# Reading binder mutations against a plant serine hydrolase

The target is a serine hydrolase domain-containing protein from Mesangiospermae, possibly just one domain of it.

Target sequence: MVRRGPFDGLFGFSQGALLSAALVGLQQQGLALNMVPRVKFVMTISGAKIQSPALAAKAYANKINCTSLHFIGDGDFVKAHGEELADSFVDPLVIRHPAGHTVPRLDEKGLQAMLSFLDKIESGLARD

Starting minibinder: MEEEPIRSFVFIIRREPTTPEEQRELIKELADLFGNPSLYAVIDVKNYEELAEFFQIALEFMLERKGGLTEEDVKEIEERAKKRQ

Predicted structure:
């Protein structure tokens, strides 16, 4: 018997963000991670929807009801991919920053968004 | 100017301790679905204070490493997050 315990969240960066979001979407559809409790949060940095049409159709069949925080660089030439990803989640939190396809330095607005994200995660766990 | 490697990570964050066997099994499930088992790391945190520290420290390391992290970097991030609780 494999002990899975509560599965708290995923934190993905670039291609990892793409996979993290797709994984949560697939779990919501009953197509992956079926032996693991519902993932309670996801954080993406410079993310995008998975490119496989078959997986994307399944992962993003419905808006993903998972607490999410998305970092999107205003200087990133493919920032629209991150915006499309965030729009696939219910009530996403978005941190925009002036840099490109990279990890941002948190300013005061970014820190406040992170604190709101942590508060949402804690509230969600109280309901579970 | 040197070419910057593009590196990707998925941190699987757990509030319960996991054994190495449990971690391997979880990573195998993800790799069977998406490939590339080296993308995944399981991070055990005890509470939301450790989680907040982990996020902050991880973002700082990723900024210094320009997004790329080694397994040693991940161990260091996790260790620092636990020491600050």
């Amino acid at each position: 018997m494999v002990r899975r315990g509560p599965f708290d969240g995923l934190f993905g960066f670039s291609q990892g963000a793409l996979l993290s979001a797709a994984l949560v979407g697939l779990q919501q559809q009953g197509l992956a991670l079926n032996m693991v409790p519902r993932v309670k949060f996801v954080m993406t940095i410079s993310g995008a929807k998975i490119q496989s049409p078959a997986l994307a159709a399944k992962a993003y069949a419905n808006k993903i009801n998972c607490t999410s925080l998305h970092f999107i660089g205003d200087g990133d030439f493919v920032k629209a991919h991150g915006e499309e990803l965030a729009d696939s989640f219910v009530d996403p939190l978005v941190i925009r920053h002036p840099a490109g396809h990279t990890v941002p330095r948190l300013d005061e607005k970014g820190l406040q968004a992170m604190l709101s994200f942590l508060d949402k995660i804690e509230s969600g766990l109280a309901r579970d | 100017m040197e070419e910057e490697p593009i590196r990707s990570f998925v941190f699987i964050i757990r509030r319960e301790p996991t054994t190495p066997e449990e971690q391997r099994e979880l990573i195998k499930e993800l790799a069977d679905l998406f490939g590339n088992p080296s993308l995944y790391a399981v991070i055990d945190v005890k509470n939301y204070e450790e989680l907040a520290e982990f996020f902050q420290i991880a973002l700082e390391f990723m900024l210094e490493r320009k997004g790329g992290l080694t397994e040693e970097d991940v161990k260091e991030i996790e260790e620092r997050a636990k020491k600050r609780q």

Every structure and binding outcome here is a computed prediction, with no experimental measurement behind it.

## 1. Arg7→Asn

Q: The binder's loop residue Arg7 only grazes target Phe13. What does Arg7→Asn do?

A: It is predicted to be neutral, so the starting design remains the reference. Asn7 is equally peripheral, suggesting that the positive charge contributes little.

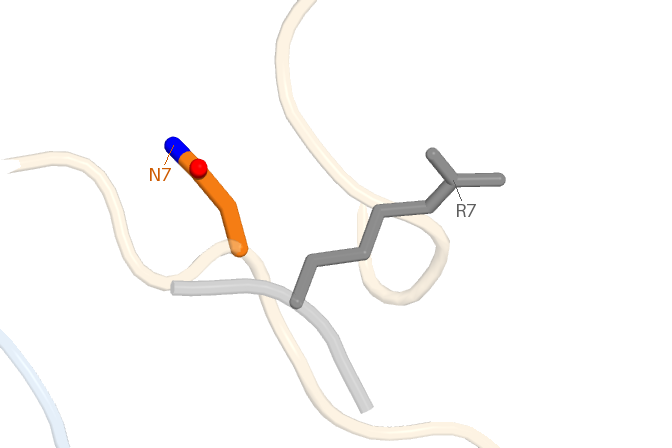
Arg7→Asn, with the old side chain gray and the new one orange; target residues, blue in these close-ups, are too distant to appear. Only one of the repeated predictions is pictured each time, with dashes for its possible hydrogen bonds; the text follows the consensus of the predictions, so the two can differ.

## 2. Phe11→Met

Q: Binder Phe11, in a strand, meets the target's own Phe11 through packing and backbone hydrogen bonding. How does Phe11→Met fare?

A: Predicted affinity holds steady, and the reference stays. Met11 preserves both interactions, so an aromatic ring appears dispensable.

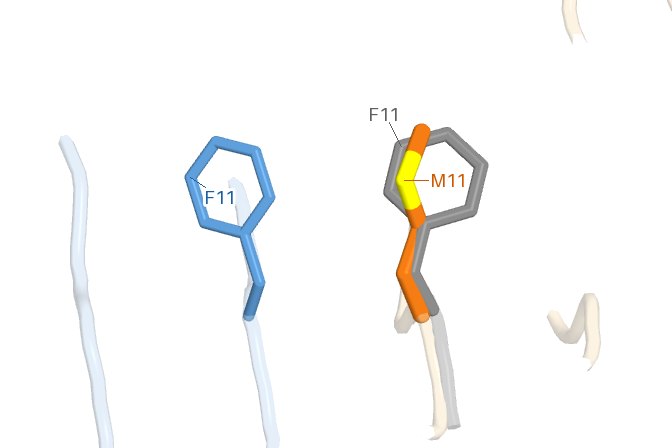
Phe11→Met beside target Phe11.

## 3. Tyr48→Ile

Q: Tyr48, in the binder's second helix, rests against target Ile121, Glu122 and Leu125. What follows from Tyr48→Ile?

A: The modelled interface improves, making this mutant the reference. Ile48 gives up Leu125 but keeps the others, while binder Leu51 gains target Ile121 and binder Ala52 gains target Leu118. The smaller hydrophobic side chain may let the helices settle together.

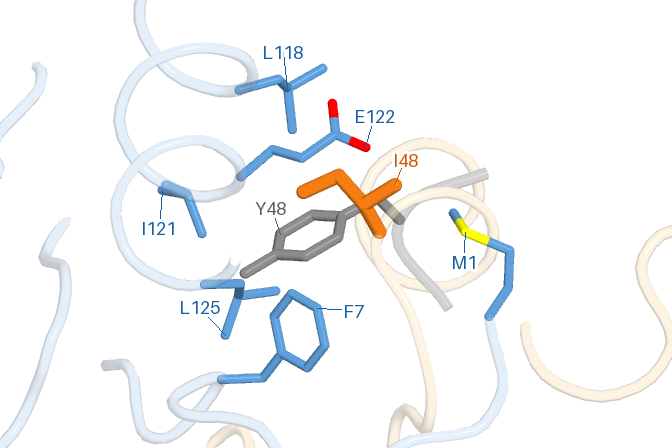
Tyr48→Ile with target Phe7, Leu118, Ile121, Glu122 and Leu125.

## 4. Phe54→Glu

Q: On the same binder helix, Phe54 leans on target Phe11. What happens with Phe54→Glu?

A: Predicted affinity falls, and the mutation is discarded. Glu54 makes no lasting contact with the target. A carboxylate is probably a poor substitute for a ring beside this nonpolar surface.

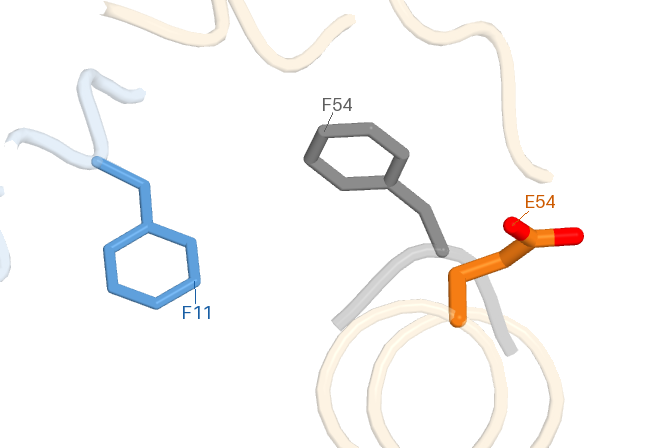
Phe54→Glu near target Phe11.

## 5. Ala58→Phe/Lys66→Ala

Q: Binder Ala58, in the second helix, skims target Phe11, while loop residue Lys66 has no regular partner. How does Ala58→Phe/Lys66→Ala compare?

A: It ranks lower and is dropped. Phe58 reaches target Phe11, Ile45 and Val103, and Ala66 brushes Thr102, but binder Ser8 loses its hydrogen bonds to the target backbone. The ring may crowd the interface, though neither mutation is tested alone.

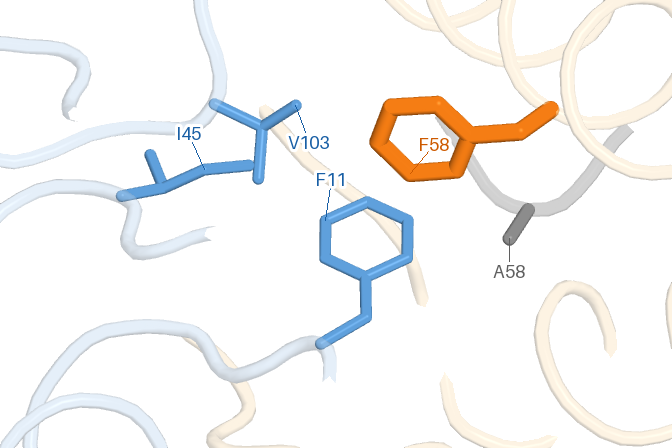
Ala58→Phe with target Phe11, Ile45 and Val103.

## 6. Phe9→Tyr/Glu29→Gly

Q: Binder loop residue Phe9 lies loosely along target Phe11, Gly12, Phe13 and Gly16. Glu29, in the binder's first helix, touches target Leu33 and hydrogen-bonds to its backbone. What does Phe9→Tyr/Glu29→Gly change?

A: The ranking hardly moves, so the reference stands. Tyr9 sits just as loosely and Gly29 loses contact, suggesting that the glutamate's hydrogen bond is expendable.

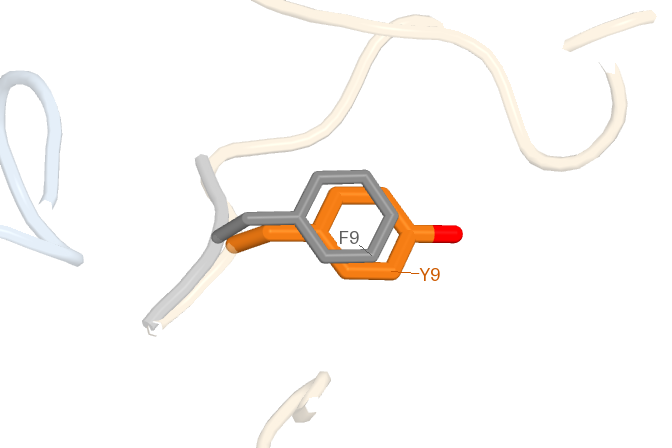
Phe9→Tyr, with no target residue near enough to draw.

## 7. Glu25→Asp/Ala52→Asn

Q: Binder Glu25, in the first helix, now lacks a consistent target partner, while Ala52 touches target Leu118. What is expected of Glu25→Asp/Ala52→Asn?

A: The pair is predicted to be neutral and is not kept. Asp25 stays free and Asn52 still meets Leu118, so that spot seems to tolerate a small polar group.

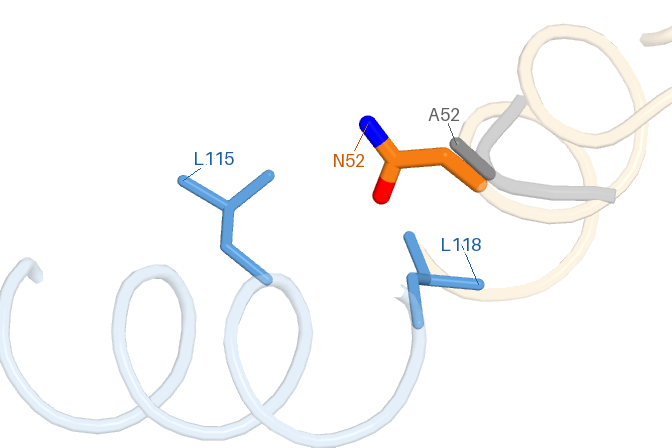
Ala52→Asn beside target Leu115 and Leu118.

## 8. Glu29→Asp/Phe54→His

Q: Binder Glu29 bonds to the backbone of target Leu33, and binder Phe54 contacts target Phe11. Where does Glu29→Asp/Phe54→His lead?

A: The modelled interface deteriorates, and the pair is rejected. Asp29 only grazes target Leu33 and Val36, while His54 loses Phe11. Because the earlier pair containing Gly29 was neutral and Glu54 alone was unfavorable, the polar replacement of Phe54 is the likelier cause.

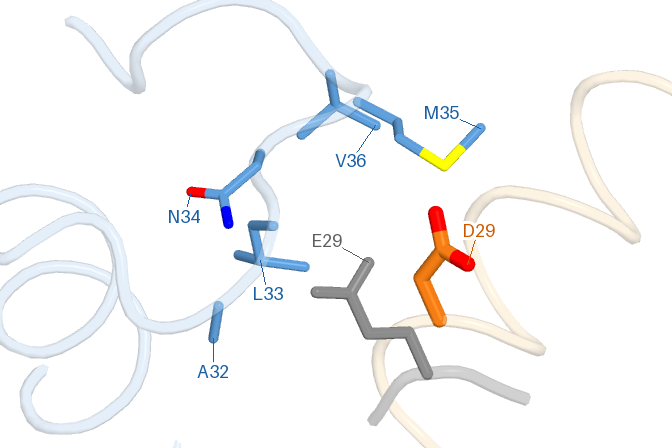
Glu29→Asp near target Ala32, Leu33, Asn34, Met35 and Val36.

## 9. Leu51→Tyr/Phe55→Leu

Q: In the binder's second helix, Leu51 contacts target Phe41, Leu118 and Ile121, and Phe55 contacts target Phe11, Phe41, Met43, Phe117 and Leu118. What about Leu51→Tyr/Phe55→Leu?

A: This mutant is predicted to destabilize the complex and is set aside. Tyr51 keeps the same partners; Leu55 retains Phe11 and Met43 and adds Met114, losing the rest. Tyrosine's bulk and hydroxyl may suit this greasy patch poorly, but the two effects cannot be separated.

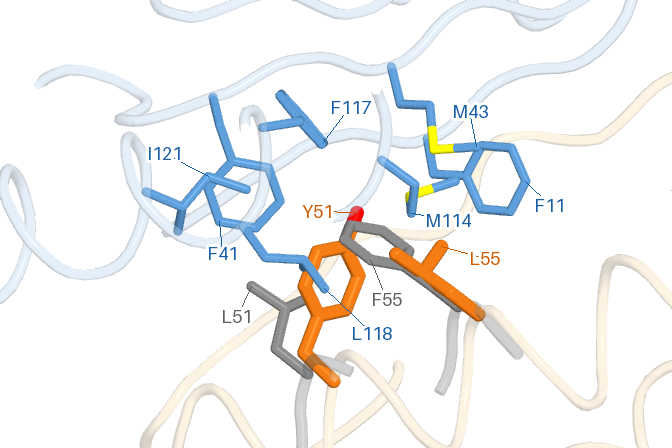
Leu51→Tyr/Phe55→Leu among target Phe11, Phe41, Met43, Met114, Phe117, Leu118 and Ile121.

## 10. Phe34→Tyr/Val45→Met

Q: Binder Phe34, in the first helix, nestles against target Leu19, Leu23, Ile50 and Leu55, while loop residue Val45 has no settled contact. How does Phe34→Tyr/Val45→Met rank?

A: About level with the reference, which stays. Tyr34 keeps only Leu19 and Leu23, and Met45 finds no partner. New contacts from binder Leu59 to target Phe71 and Val103 may offset the loss.

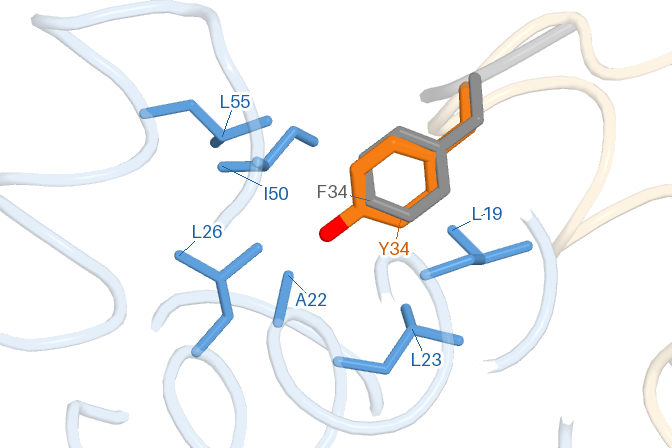
Phe34→Tyr with target Leu19, Leu23, Ile50 and Leu55.

## 11. Glu49→Lys

Q: Glu49, in the binder's second helix, does not reliably touch the target. What does the charge reversal Glu49→Lys do?

A: Predicted affinity is essentially unchanged, and the mutation is left behind. Lys49 is also unengaged, which probably explains the indifference to charge.

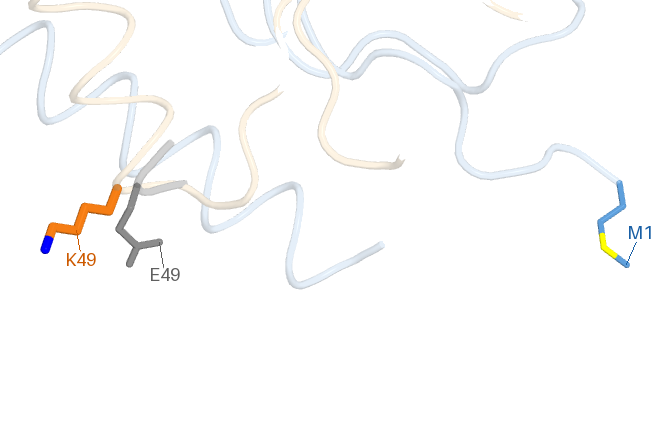
Glu49→Lys near target Met1.

## 12. Phe55→Val/Leu59→Met

Q: Binder Phe55 fills the patch around target Phe11, Phe41 and Met43. A turn along, Leu59 only brushes target Phe11, Ile45, Val103, Leu106 and Met114. What comes of Phe55→Val/Leu59→Met?

A: Predicted affinity rises, and this mutant becomes the reference. Val55 contacts target Phe11, Met43 and Met114, while Met59 settles against Ile45, Phe71, Val103, Pro104 and Leu106. Flexible methionine plausibly fills that hydrophobic pocket better, perhaps helped by its smaller neighbor, although neither mutation is isolated.

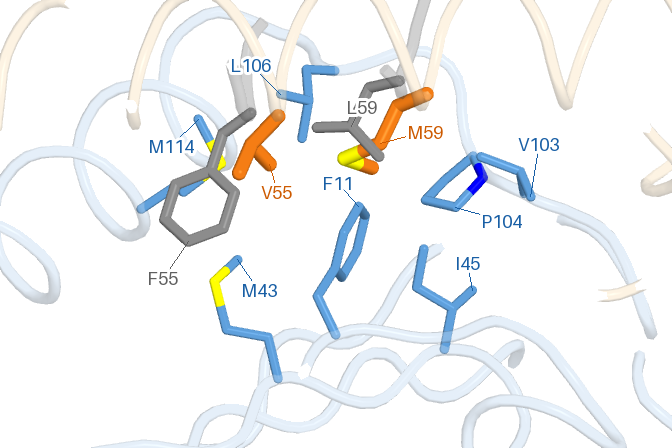
Phe55→Val/Leu59→Met with target Phe11, Met43, Ile45, Val103, Pro104, Leu106 and Met114.

## 13. Phe9→Trp/Ser38→Thr

Q: Binder Phe9 still hovers beside target Phe11, Gly12, Phe13 and Gly16, and loop residue Ser38 has no fixed partner. What is the effect of Phe9→Trp/Ser38→Thr?

A: It is predicted to be deleterious and is not adopted. Trp9 engages target Phe11, Gly12 and Phe13, with backbone hydrogen bonding to Phe13, and Thr38 grazes Gly16. Binder Val10, Phe34 and Met59 each lose some packing, but the contacts do not show which mutation is responsible.

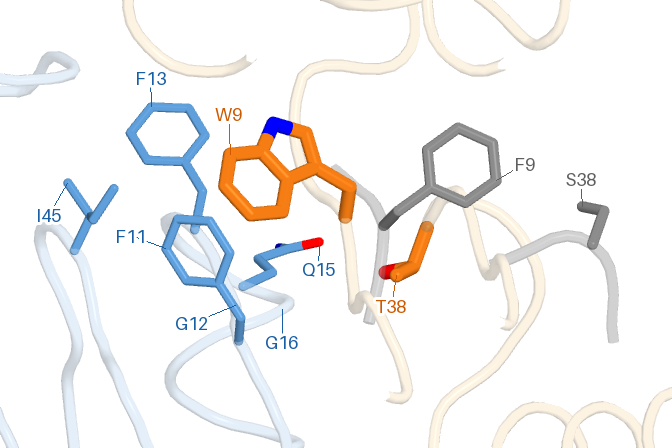
Phe9→Trp/Ser38→Thr near target Phe11, Gly12, Phe13, Gln15, Gly16 and Ile45.

## 14. Gln56→Ile

Q: Gln56, in the binder's second helix, lies against target Leu111 and Met114. How does Gln56→Ile do?

A: It ranks about the same, leaving the reference in place. Ile56 keeps both partners, so glutamine's nonpolar stem may already supply enough packing.

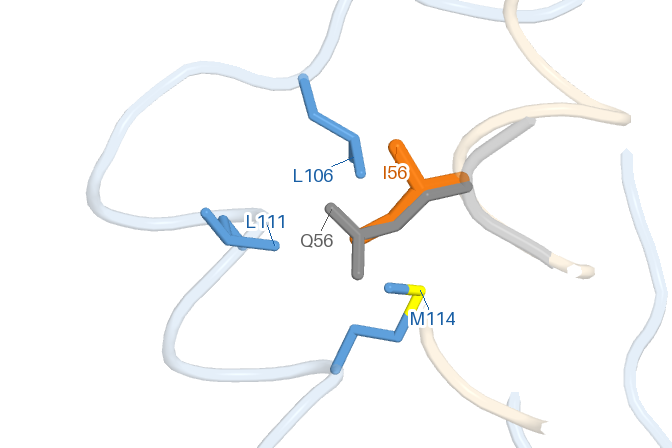
Gln56→Ile with target Leu106, Leu111 and Met114.

## 15. Leu33→Ala/Met59→His

Q: Binder Leu33, in the first helix, skims target Leu23 and Ala32, while Met59 occupies its hydrophobic pocket. What results from Leu33→Ala/Met59→His?

A: Predicted affinity falls, so both mutations are dropped. Ala33 still skims Leu23. His59 hydrogen-bonds to the backbone of target Val103 and Arg105 but abandons Ile45, Phe71 and Leu106. Those bonds probably cannot repay the lost burial, though Ala33 may also contribute.

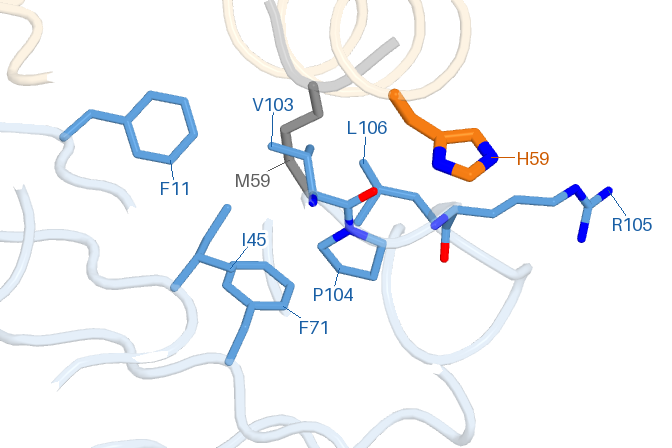
Met59→His with target Ile45, Phe71, Val103, Pro104, Arg105 and Leu106.

## 16. Phe9→Trp/Arg15→Asn

Q: Binder Phe9 remains loosely placed near target Phe13, and Arg15, just past the binder's strand, forms salt bridges with target Asp8 and Glu122. How does Phe9→Trp/Arg15→Asn compare?

A: It is predicted to stabilize the complex and becomes the reference. Trp9 makes the same contacts as before. Asn15 trades the salt bridges for packing against target Pro6 and Phe7, a hydrogen bond to Phe7's backbone, and another from its own backbone to Asp8. The short amide may fit this loop better; since Trp9 also appeared in a lower-ranking mutant, its companion mutation evidently matters.

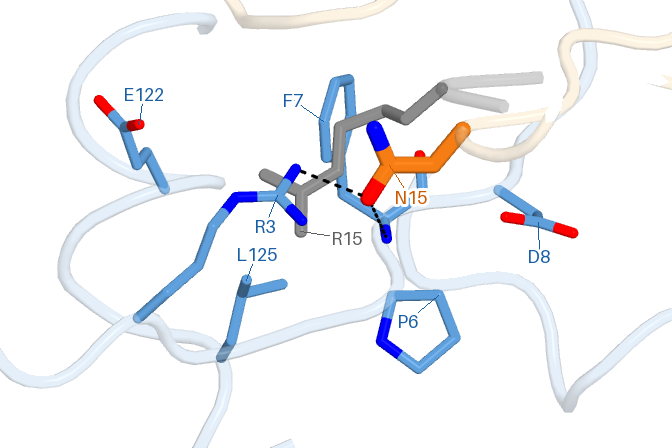
Arg15→Asn with target Pro6, Phe7, Asp8 and Glu122.

## 17. Phe11→Leu

Q: Binder Phe11 still pairs with target Phe11 through its backbone and packs against it. What does Phe11→Leu do?

A: The mutant ranks lower, and phenylalanine stays. Leu11 keeps both interactions, but binder Val10 and Ile13 lose packing with target Leu19 and Gly9, respectively. Methionine was tolerated in the starting design, so leucine's branched shape may be the difficulty.

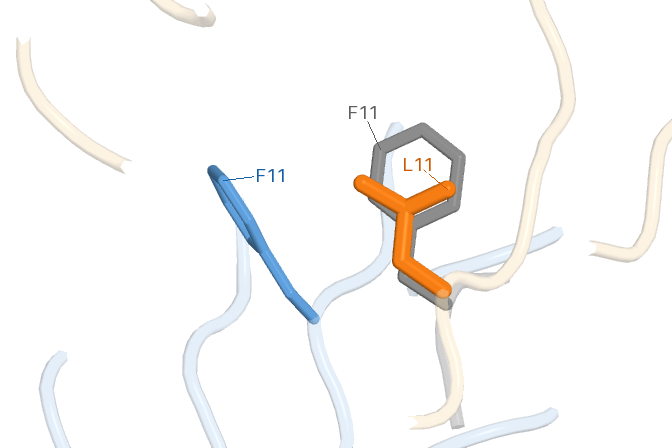
Phe11→Leu beside target Phe11.

## 18. Arg7→Asp/Gly67→Asn

Q: Binder Arg7 grazes target Phe13, and Gly67, in the loop after the second helix, has no stable contact. What happens with Arg7→Asp/Gly67→Asn?

A: The pair is predicted to be beneficial and is carried forward. Asp7 stays peripheral, whereas Asn67 rests against target Phe13 and Thr102 and hydrogen-bonds to Thr102 and the Val103 backbone. This new anchor is the likelier source of the gain, though it is not tested alone.

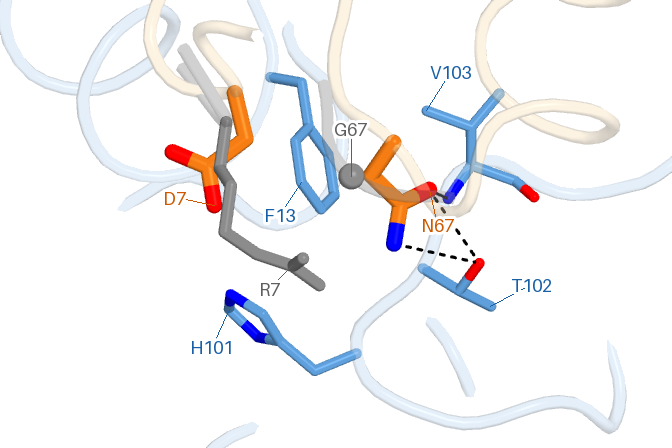
Arg7→Asp/Gly67→Asn, with the old binder laid onto the new pose, near target Phe13, His101, Thr102 and Val103.

## What this target wants

The best design carries Arg7→Asp/Phe9→Trp/Arg15→Asn/Tyr48→Ile/Phe55→Val/Leu59→Met/Gly67→Asn. It ranks far higher than the start, with a confidently predicted interface.

Final sequence: MEEEPIDSWVFIIRNEPTTPEEQRELIKELADLFGNPSLYAVIDVKNIEELAEFVQIAMEFMLERKNGLTEEDVKEIEERAKKRQ

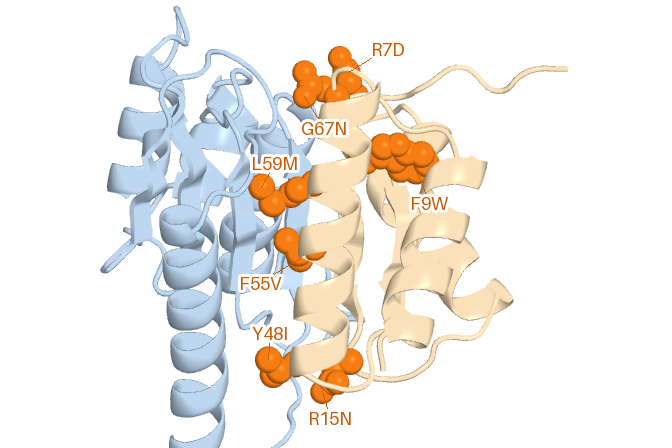
The final complex, with the target pale blue, the binder pale orange and the side chains that differ from the start as orange spheres.

The predictions favor a binder strand paired, through Phe11 and Ile13, with the backbone of target Phe11 and Gly9. Hydrophobic helical faces flank it. Binder Phe34 covers the patch around target Leu19 and Leu23. On the second helix, the models prefer aliphatic Ile48, Leu51 and Val55, aromatic Phe54 against target Phe11, and flexible Met59 reaching target Ile45, Phe71 and Leu106.

At the edges, the favored designs place short amides, Asn15 and Asn67, where they can hydrogen-bond to target loops. Trp9 is retained but is not among the final model's firm contacts, and binder positions 49, 52 and 56 appear tolerant.

The predictions argue against glutamate at binder position 54 and leucine at 11. Less certainly, because they come in pairs, they disfavor histidine at 54 or 59 and aromatic bulk at 51 or 58.